Side-chain replacements in an antibody Fv against a DHHA1 domain-containing protein

The target was a DHHA1 domain-containing protein from Mesangiospermae: MQKAVKVATEMADTAIADGKAFCISPIDVGLDPAAAREAVVKVMEKKGLPIMVFSKDAVTNKAVVYAGVPVNGDTSKGLEVSEWLTAALGPIKGRCGKGKGGLAQGQGTHATHMKEAMDIATEFASMKLR

The starting Fv, with heavy (HC) and light (LC) chains each numbered sequentially, was: VH: EVQLQQSGTVLARPGASVKMSCEASGYSRRYVTFHWVKQRPGQGLEWIGAINPRTLDTSYIQKFKGKAKLTAVTSTTSVYMELSSLTNEDSAVYYCTLFSLLLQNTYWGQGTLVTVSA VL: EIVLTQSPVTLSVTPGDSVSLSCRASRDVAIQLHWFQQTSHESPRLLIKYVNKRQSGIPSRFSGSGSGTDFTLSINSVETEDFGMYFCQQLTFYSSTFGGGTKLEIK

Backbone model:
């Protein structure tokens, strides 16, 4: 099992244990969006909750962010993946691509602010899913 | 309710500087930026720049680098714009706006009229 | 860097007509596109945020659509208070740009 998928799965288990309806996880896949996507998809398959993963490259000061929201009429109302990612990308001057099938990705150029981006992702999802 | 109150009308001479203020009320300072917009009489809207009042990070459009300087006081919700080396092309209404990432909303001040004449 | 092109520049209509205003971005702006109305010398009023989300207090005759680079503001059955200027805006946390505006005027 890939290390990034294992880390994200453990973070999702922690979020569930804490009574959260979503997961925010740093992972260590550099700027590889395919590896970030795999972590998101695997956690959604196993745990069935919204997840956003963050991976940075300190040398280039860049970050990749990948988000997923399970596509479902009743359980995902109020949290739209593109809006969620757009908010989180703000502090890292990121750009959000179009969401598709409940998945969206982005990349930012101020990765030193990734902790603030993760805080926004948490607060945004909490506000939308309450 | 979020409200932005901007400082009053300025009459200035060419070559002078002006500093105007924008104070926000009714909202938390977290995850917001203040943006400044210029509108000359009968003209469209022109973005000048933005400031994060917590981090003091700024961004400017190239045209206004060296012309406008954005500052803030981190203990309050007040931000400032200073315009330097004024010319009659600087005569305009200057709007302060607040963008909130969490509320996904933007709020506009009433504008500050700056008139530059000899 | 990002240029927003609004068309038409002027639109002359009779109250009761339905209209569409266009905003085209020079590159993909995802959902970061908003619409404003300015009917007086006062501050612009936010109509539609994030392409298609109507701001609180805005009548349902206003709607927005589009994505990426092509966006539309629609006004069904224009009322007399709707005449004025309409601007699109691309807005991010640290950056913004505005379209040149469309003037909606009485025929």
């Amino acid at each position: 099992m890939q290390k990034a998928v294992k880390v994200a799965t453990e973070m999702a288990d922690t979020a569930i244990a804490d009574g959260k309806a979503f997961c925010i996880s740093p992972i260590d896949v550099g700027l590889d969006p395919a590896a970030a996507r795999e972590a998101v998809v695997k956690v959604m398959e196993k745990k069935g909750l919204p997840i956003m993963v963050f991976s940075k490259d300190a040398v280039t000061n860049k970050a990749v962010v990948y988000a997923g929201v399970p596509v479902n009429g009743d359980t995902s109302k109020g949290l739209e993946v593109s809006e969620w990612l757009t908010a989180a990308l703000g502090p890292i001057k990121g750009r959000c691509g179009k969401g598709k099938g409940g998945l969206a990705q982005g990349q930012g150029t101020h990765a030193t602010h990734m902790k603030e981006a993760m805080d926004i992702a948490t607060e945004f999802a909490s506000m939308k899913l309450r | 309710e979020v409200q932005l109150q901007q400082s009053g009308t300025v009459l200035a001479r060419p070559g002078a500087s002006v500093k105007m203020s924008c104070e926000a009320s009714g909202y938390s300072r977290r995850y917001v930026t203040f943006h400044w917009v210029k509108q000359r009489p009968g003209q469209g809207l022109e973005w000048i720049g933005a400031i994060n009042p917590r981090t003091l990070d700024t961004s400017y459009i190239q045209k206004f680098k060296g012309k406008a300087k954005l500052t803030a006081v981190t203990s309050t919700t007040s931000v400032y714009m200073e315009l330097s080396s004024l010319t009659n092309e600087d005569s305009a209404v200057y709007y302060c706006t607040l963008f909130s990432l969490l509320l996904q909303n933007t709020y506009w001040g009433q504008g500050t009229l700056v008139t530059v004449s000899a | 860097e990002i240029v927003l092109t609004q068309s038409p520049v002027t639109l002359s209509v009779t109250p009761g007509d339905s209209v569409s205003l266009s905003c085209r971005a020079s590159r993909d702006v995802a959902i970061q596109l908003h619409w404003f109305q300015q009917t007086s010398h006062e501050s612009p009023r936010l109509l539609i945020k994030y392409v298609n989300k109507r701001q609180s207090g805005i009548p349902s005759r206003f709607s927005g659509s589009g994505s990426g680079t092509d966006f539309t503001l629609s006004i069904n059955s224009v009322e007399t208070e709707d005449f004025g200027m309409y601007f699109c805006q691309q807005l991010t946390f640290y950056s913004s740009t505005f379209g040149g505006g469309t003037k909606l005027e009485i025929k």

All structures were generated computationally, and the effects on binding were predicted from them rather than measured.

Design 1. The HC L102->Q/LC R27->D change seemed to hurt predicted binding badly relative to the starting Fv, the first baseline. HC L102, in CDR-H3, had rested against I120, E123 and F124 on a target helix, whereas glutamine only grazed these residues and M127. In CDR-L1, LC R27 had been near the similarly charged target R95, and aspartate found no lasting partner. LC I31 also lost contact with target E83. Placing a polar amide on a largely hydrophobic patch probably cost more than any relief of repulsion returned, although the two effects were not separated.

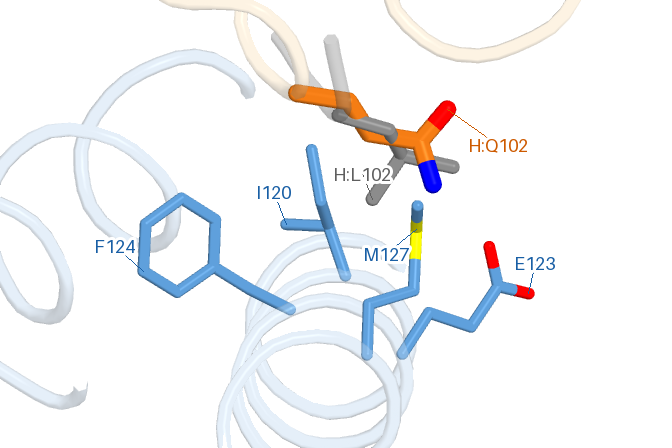
HC L102->Q beside target I120, E123, F124 and M127, with the old side chain in gray, the new one in orange and target residues in blue. Each close-up shows one of several predicted models, with close polar atoms joined by dashes; the description keeps to bonds found in a majority of the models.

Design 2. The predicted effect of HC R30->K/LC F93->W was to reduce binding relative to the baseline. Lysine preserved the salt bridge from CDR-H1 to target E123, and tryptophan in CDR-L3 lay against target G90 as phenylalanine had. The contacts therefore did not explain the loss. Lysine offers fewer hydrogen-bonding arrangements than arginine, and an indole needs more room than a phenyl ring, so either replacement might have fitted less well.

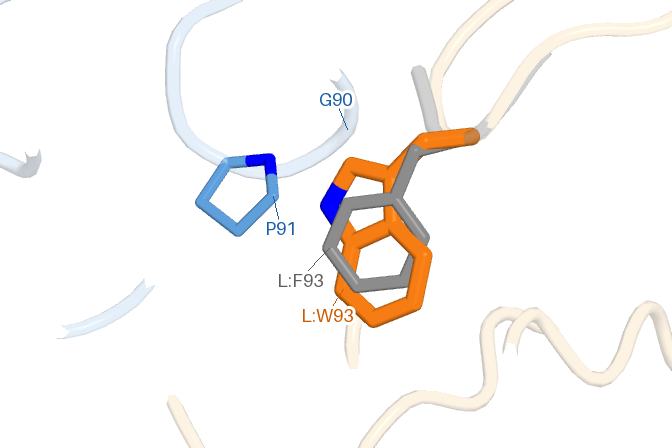
LC F93->W with target G90 and P91.

Design 3. Once HC D57->G was made, the Fv was expected to grip the target more loosely than the baseline did. The aspartate, in CDR-H2, had only brushed target H113, and glycine made no persistent contact. That marginal interaction may have had some value. Alternatively, the greater backbone freedom of glycine may have loosened the loop that presented HC R54 to target E116.

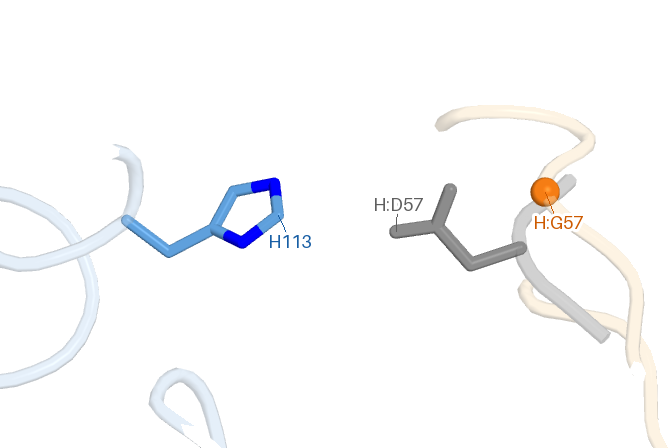
HC D57->G with target H113.

Design 4. Set against the baseline, HC D57->Y/LC I31->S was predicted to be a much weaker binder. HC D57 had been at the fringe of the interface by target H113, while LC I31, in CDR-L1, had leaned on target S82 and E83. The variant could not be placed reliably on the target, so its new contacts were unknown. Added bulk in CDR-H2 and the loss of a branched nonpolar side chain in CDR-L1 were both plausible causes.

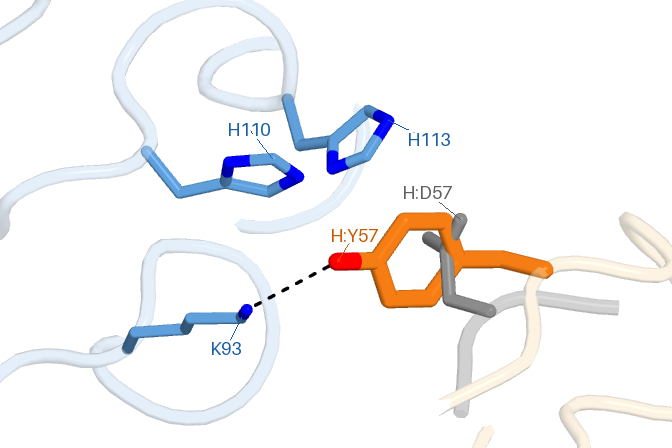
HC D57->Y with target K93, H110 and H113.

Design 5. The HC N52->M/LC K53->S change appeared to harm modelled binding. At HC position 52, in CDR-H2, neither asparagine nor methionine engaged the target consistently. LC K53, in CDR-L2, had formed a salt bridge with target E83, which the short, neutral serine could not maintain. Loss of this charge pair was the more evident explanation, though a cost from methionine could not be excluded.

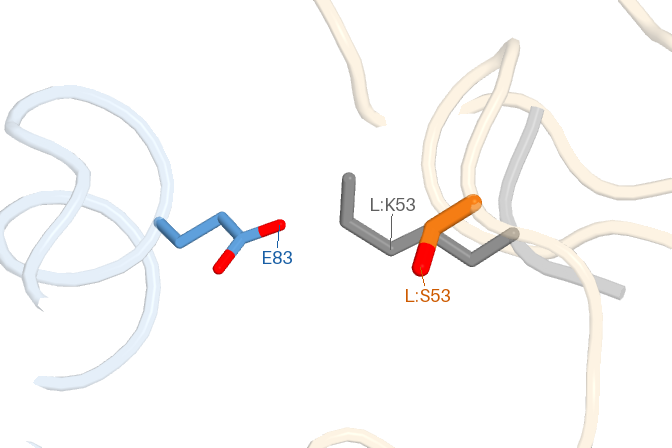
LC K53->S with target E83.

Design 6. Relative to the baseline, HC L102->K/LC F93->Y greatly reduced predicted binding. The original leucine had covered target I120, E123 and F124, and the phenylalanine had covered target G90. No dependable arrangement emerged for the new complex. Lysine could in principle have paired with target E123, but it would also have brought a charge onto the neighbouring hydrophobic side chains. That penalty was a reasonable suspect, as was the extra hydroxyl of tyrosine.

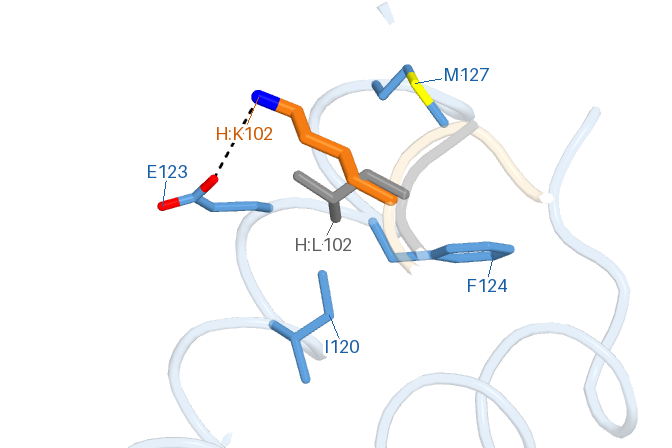
HC L102->K with target I120, E123, F124 and M127.

Design 7. With LC Y94->T in place, the Fv was predicted to hold the target far more loosely than the baseline did. The CDR-L3 tyrosine had lain against K93 in a target loop, which threonine scarcely reached. The Fv also shifted on the target, and target E83 lost both its packing with LC I31 and its salt bridge with LC K53. An aromatic ring offers a broad surface to the methylene groups of lysine, and this single replacement suggested that the contact helped to position the light chain.

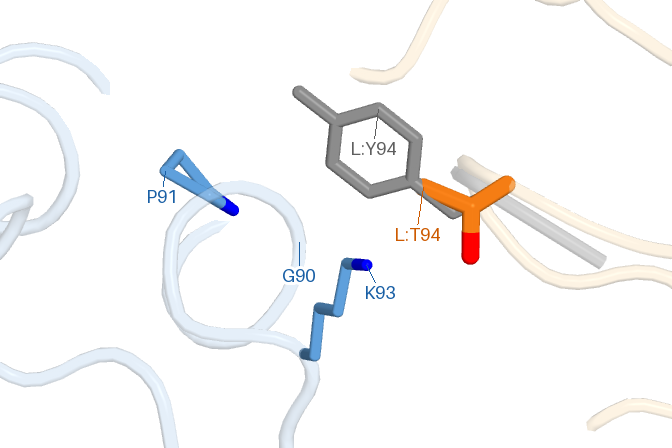
LC Y94->T with target G90, P91 and K93.

Design 8. The HC L102->F/LC K53->R variant was computed to be a far weaker binder than the baseline. Both replacements preserved chemical class: hydrophobic where leucine had met target I120, E123 and F124, and cationic where lysine had paired with target E83. Even so, the modelled complex was too uncertain for contacts to be assigned. Shape may have mattered at one or both sites, since a rigid ring and a guanidinium group each take more space than the groups they replaced.

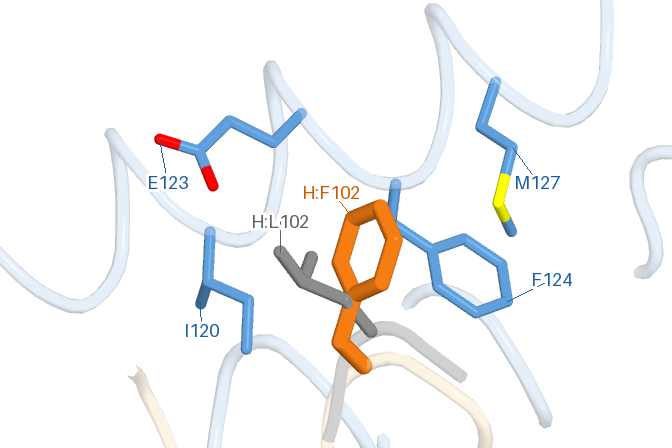
HC L102->F with target I120, E123, F124 and M127.

Design 9. The HC Q104->L change seemed to help predicted binding, and it was carried forward as the new baseline. Glutamine at this CDR-H3 position had contacted target F124, while leucine kept that contact and also reached target E83 and A87. Elsewhere, HC L101 gained target G90, LC Y50 took over packing against target T86 from LC Q32, and LC I31 lost target E83. Leucine probably suited the site because it could span nonpolar surface on two helical segments without burying an amide.

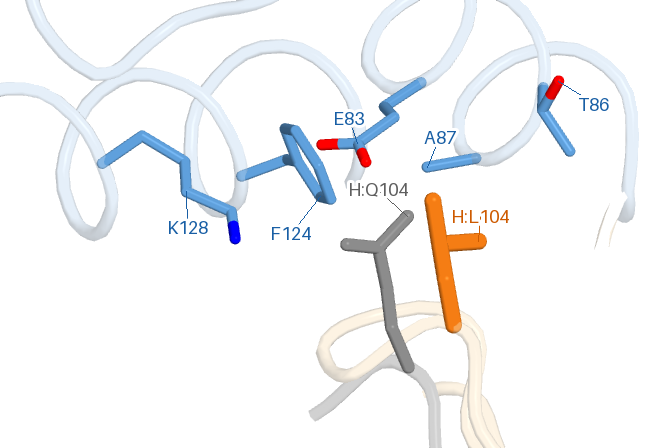
HC Q104->L with target E83, T86, A87, F124 and K128.

Design 10. The computed effect of HC D57->N/HC L102->M was to reduce binding relative to the new baseline. Asparagine gave up the faint contact with target H113. Methionine retained target E123 and F124 but exchanged I120 for M127, and HC L101 lost target I120 as well. A new salt bridge between LC D28 and target R95 evidently did not compensate. Poorer coverage of target I120 may have been responsible, but removing HC D57 had already been unfavorable on its own in design 3.

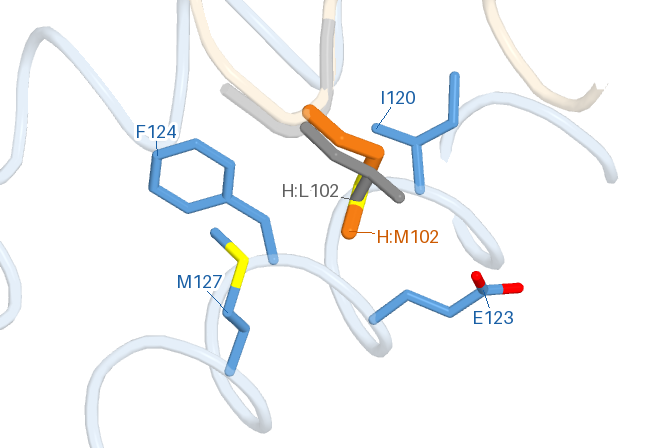
HC L102->M with target I120, E123, F124 and M127.

Design 11. Once HC N52->Y/LC N52->K was made, the Fv was expected to grip the target more tightly than the baseline did, and both replacements were kept. Where HC N52 had lacked a regular partner, tyrosine lay against target E116 and formed a hydrogen bond to it. LC position 52, in CDR-L2, had no stable contact before or after. HC L102 gained target M127 and LC Y94 gained target P91, while HC Y31 lost its packing with target E123, and HC L101 and L102 lost target I120. The reach and hydroxyl group of tyrosine offered the likeliest explanation, although this design alone could not apportion the gain.

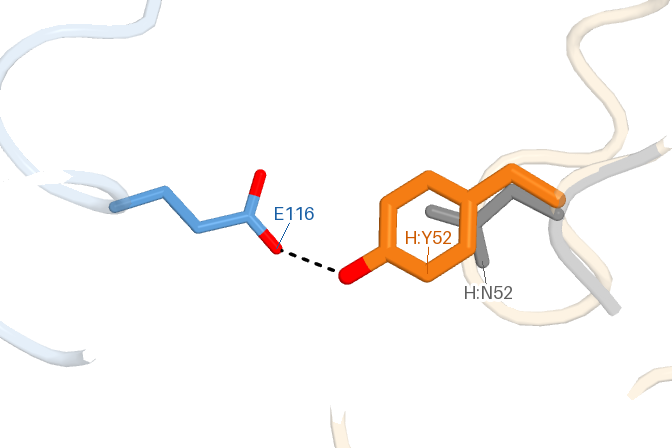
HC N52->Y with target E116.

Design 12. Compared with the baseline, LC T92->Y/LC S95->W was a stronger predicted binder, and it became the baseline in turn. In CDR-L3, threonine had hardly met target R95, whereas tyrosine packed against it, a common pairing of an aromatic ring with arginine. Tryptophan, like the serine before it, made no sustained target contact. HC Y31 gained a hydrogen bond to target E123, and HC L101 gained target A87 and I120, while HC L104 lost target A87 and LC Y94 lost target P91. The tyrosine contact may have driven the improvement, but tryptophan could have contributed by shaping the loop.

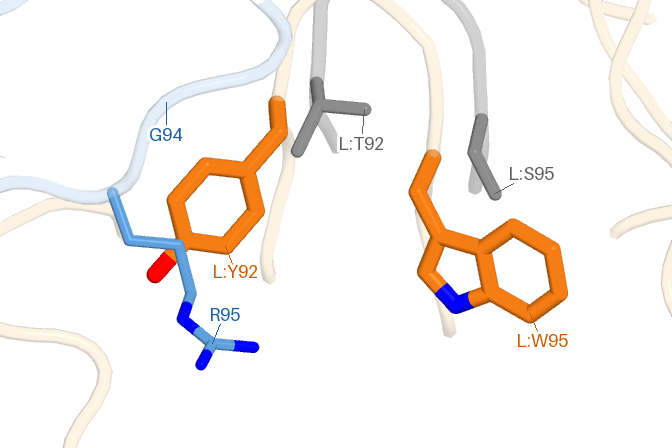
LC T92->Y/LC S95->W with target G94 and R95.

Design 13. The HC Y52->N change, a return to the starting residue, appeared to hurt predicted binding relative to the baseline. Asparagine kept neither the hydrogen bond nor the packing with target E116, and HC L102 lost target M127. Because it was made alone, this replacement showed that the tyrosine contributed in its own right, probably because asparagine was too short to reach the carboxylate.

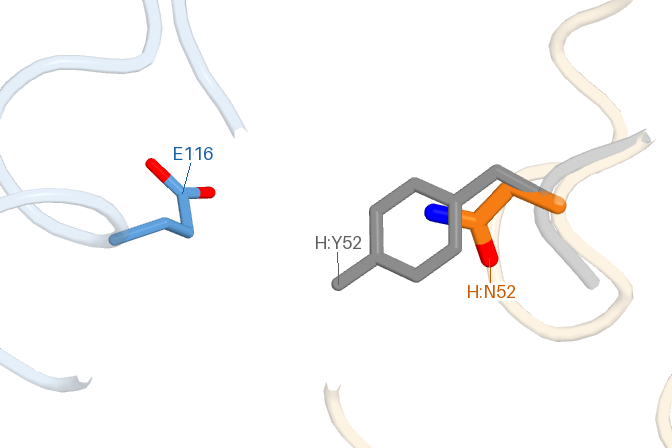
HC Y52->N with target E116.

Design 14. The modelled effect of HC Y52->N/LC Y92->M was to lower binding relative to the baseline. The contacts of HC position 52 with target E116 again disappeared, and LC Q32 lost a hydrogen bond to target T86. Methionine still lay against target R95, as tyrosine had. Since the heavy-chain reversion was unfavorable by itself, the result did not establish whether LC position 92 needed an aromatic ring.

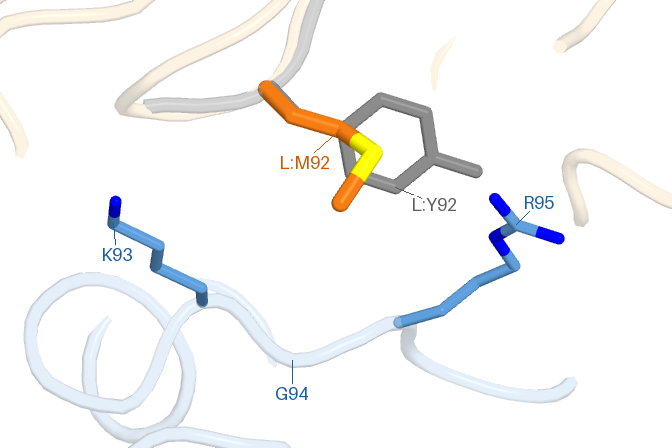
LC Y92->M with target K93, G94 and R95.

The best overall was design 12, which carried HC N52->Y/HC Q104->L/LC N52->K/LC T92->Y/LC S95->W and was predicted to bind far better than the starting Fv. Its sequence was: VH: EVQLQQSGTVLARPGASVKMSCEASGYSRRYVTFHWVKQRPGQGLEWIGAIYPRTLDTSYIQKFKGKAKLTAVTSTTSVYMELSSLTNEDSAVYYCTLFSLLLLNTYWGQGTLVTVSA VL: EIVLTQSPVTLSVTPGDSVSLSCRASRDVAIQLHWFQQTSHESPRLLIKYVKKRQSGIPSRFSGSGSGTDFTLSINSVETEDFGMYFCQQLYFYWSTFGGGTKLEIK

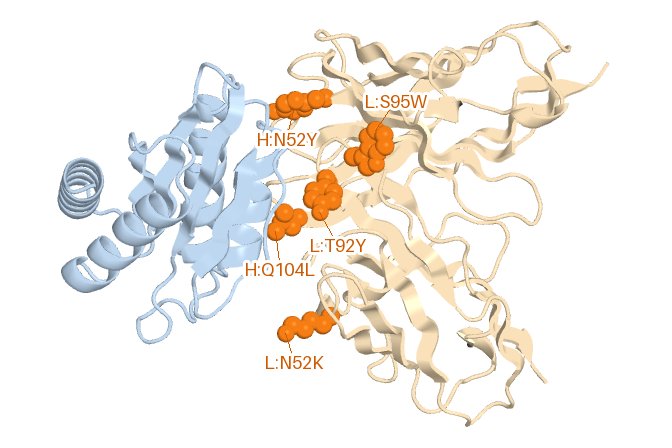
The whole final complex, with the target in pale blue, the Fv in pale orange and the side chains that differ from the start as orange spheres.

On the target's helices, the predictions favored aliphatic side chains from CDR-H3. In the confidently modelled final complex, HC L101 covered target A87, G90 and I120, HC L102 met target I120, E123 and M127, and HC L104 met target E83 and F124. The acidic residues on these helices were matched by cations and tyrosines: target E123 by HC R30 and Y31, target E116 by HC R54 and Y52, and target E83 by LC K53. LC I31 rested on target S82, and LC Q32 hydrogen-bonded to target T86. Along the target loop, the aromatic residues LC Y92, F93 and Y94 lay against R95, G90 and K93, respectively.

The clearest predicted preferences, each supported by a single replacement, were for leucine over glutamine at HC 104, tyrosine over asparagine at HC 52, tyrosine over threonine at LC 94 and aspartate over glycine at HC 57. The predictions also favored keeping leucine at HC 102 and lysine at LC 53, although their alternatives were tested only alongside other replacements. On that evidence, the changes to avoid were polar, charged or differently shaped side chains against the target's I120 and F124 patch, loss of the charge pair with target E83, and small residues in place of the tyrosines that reached target E116 and K93.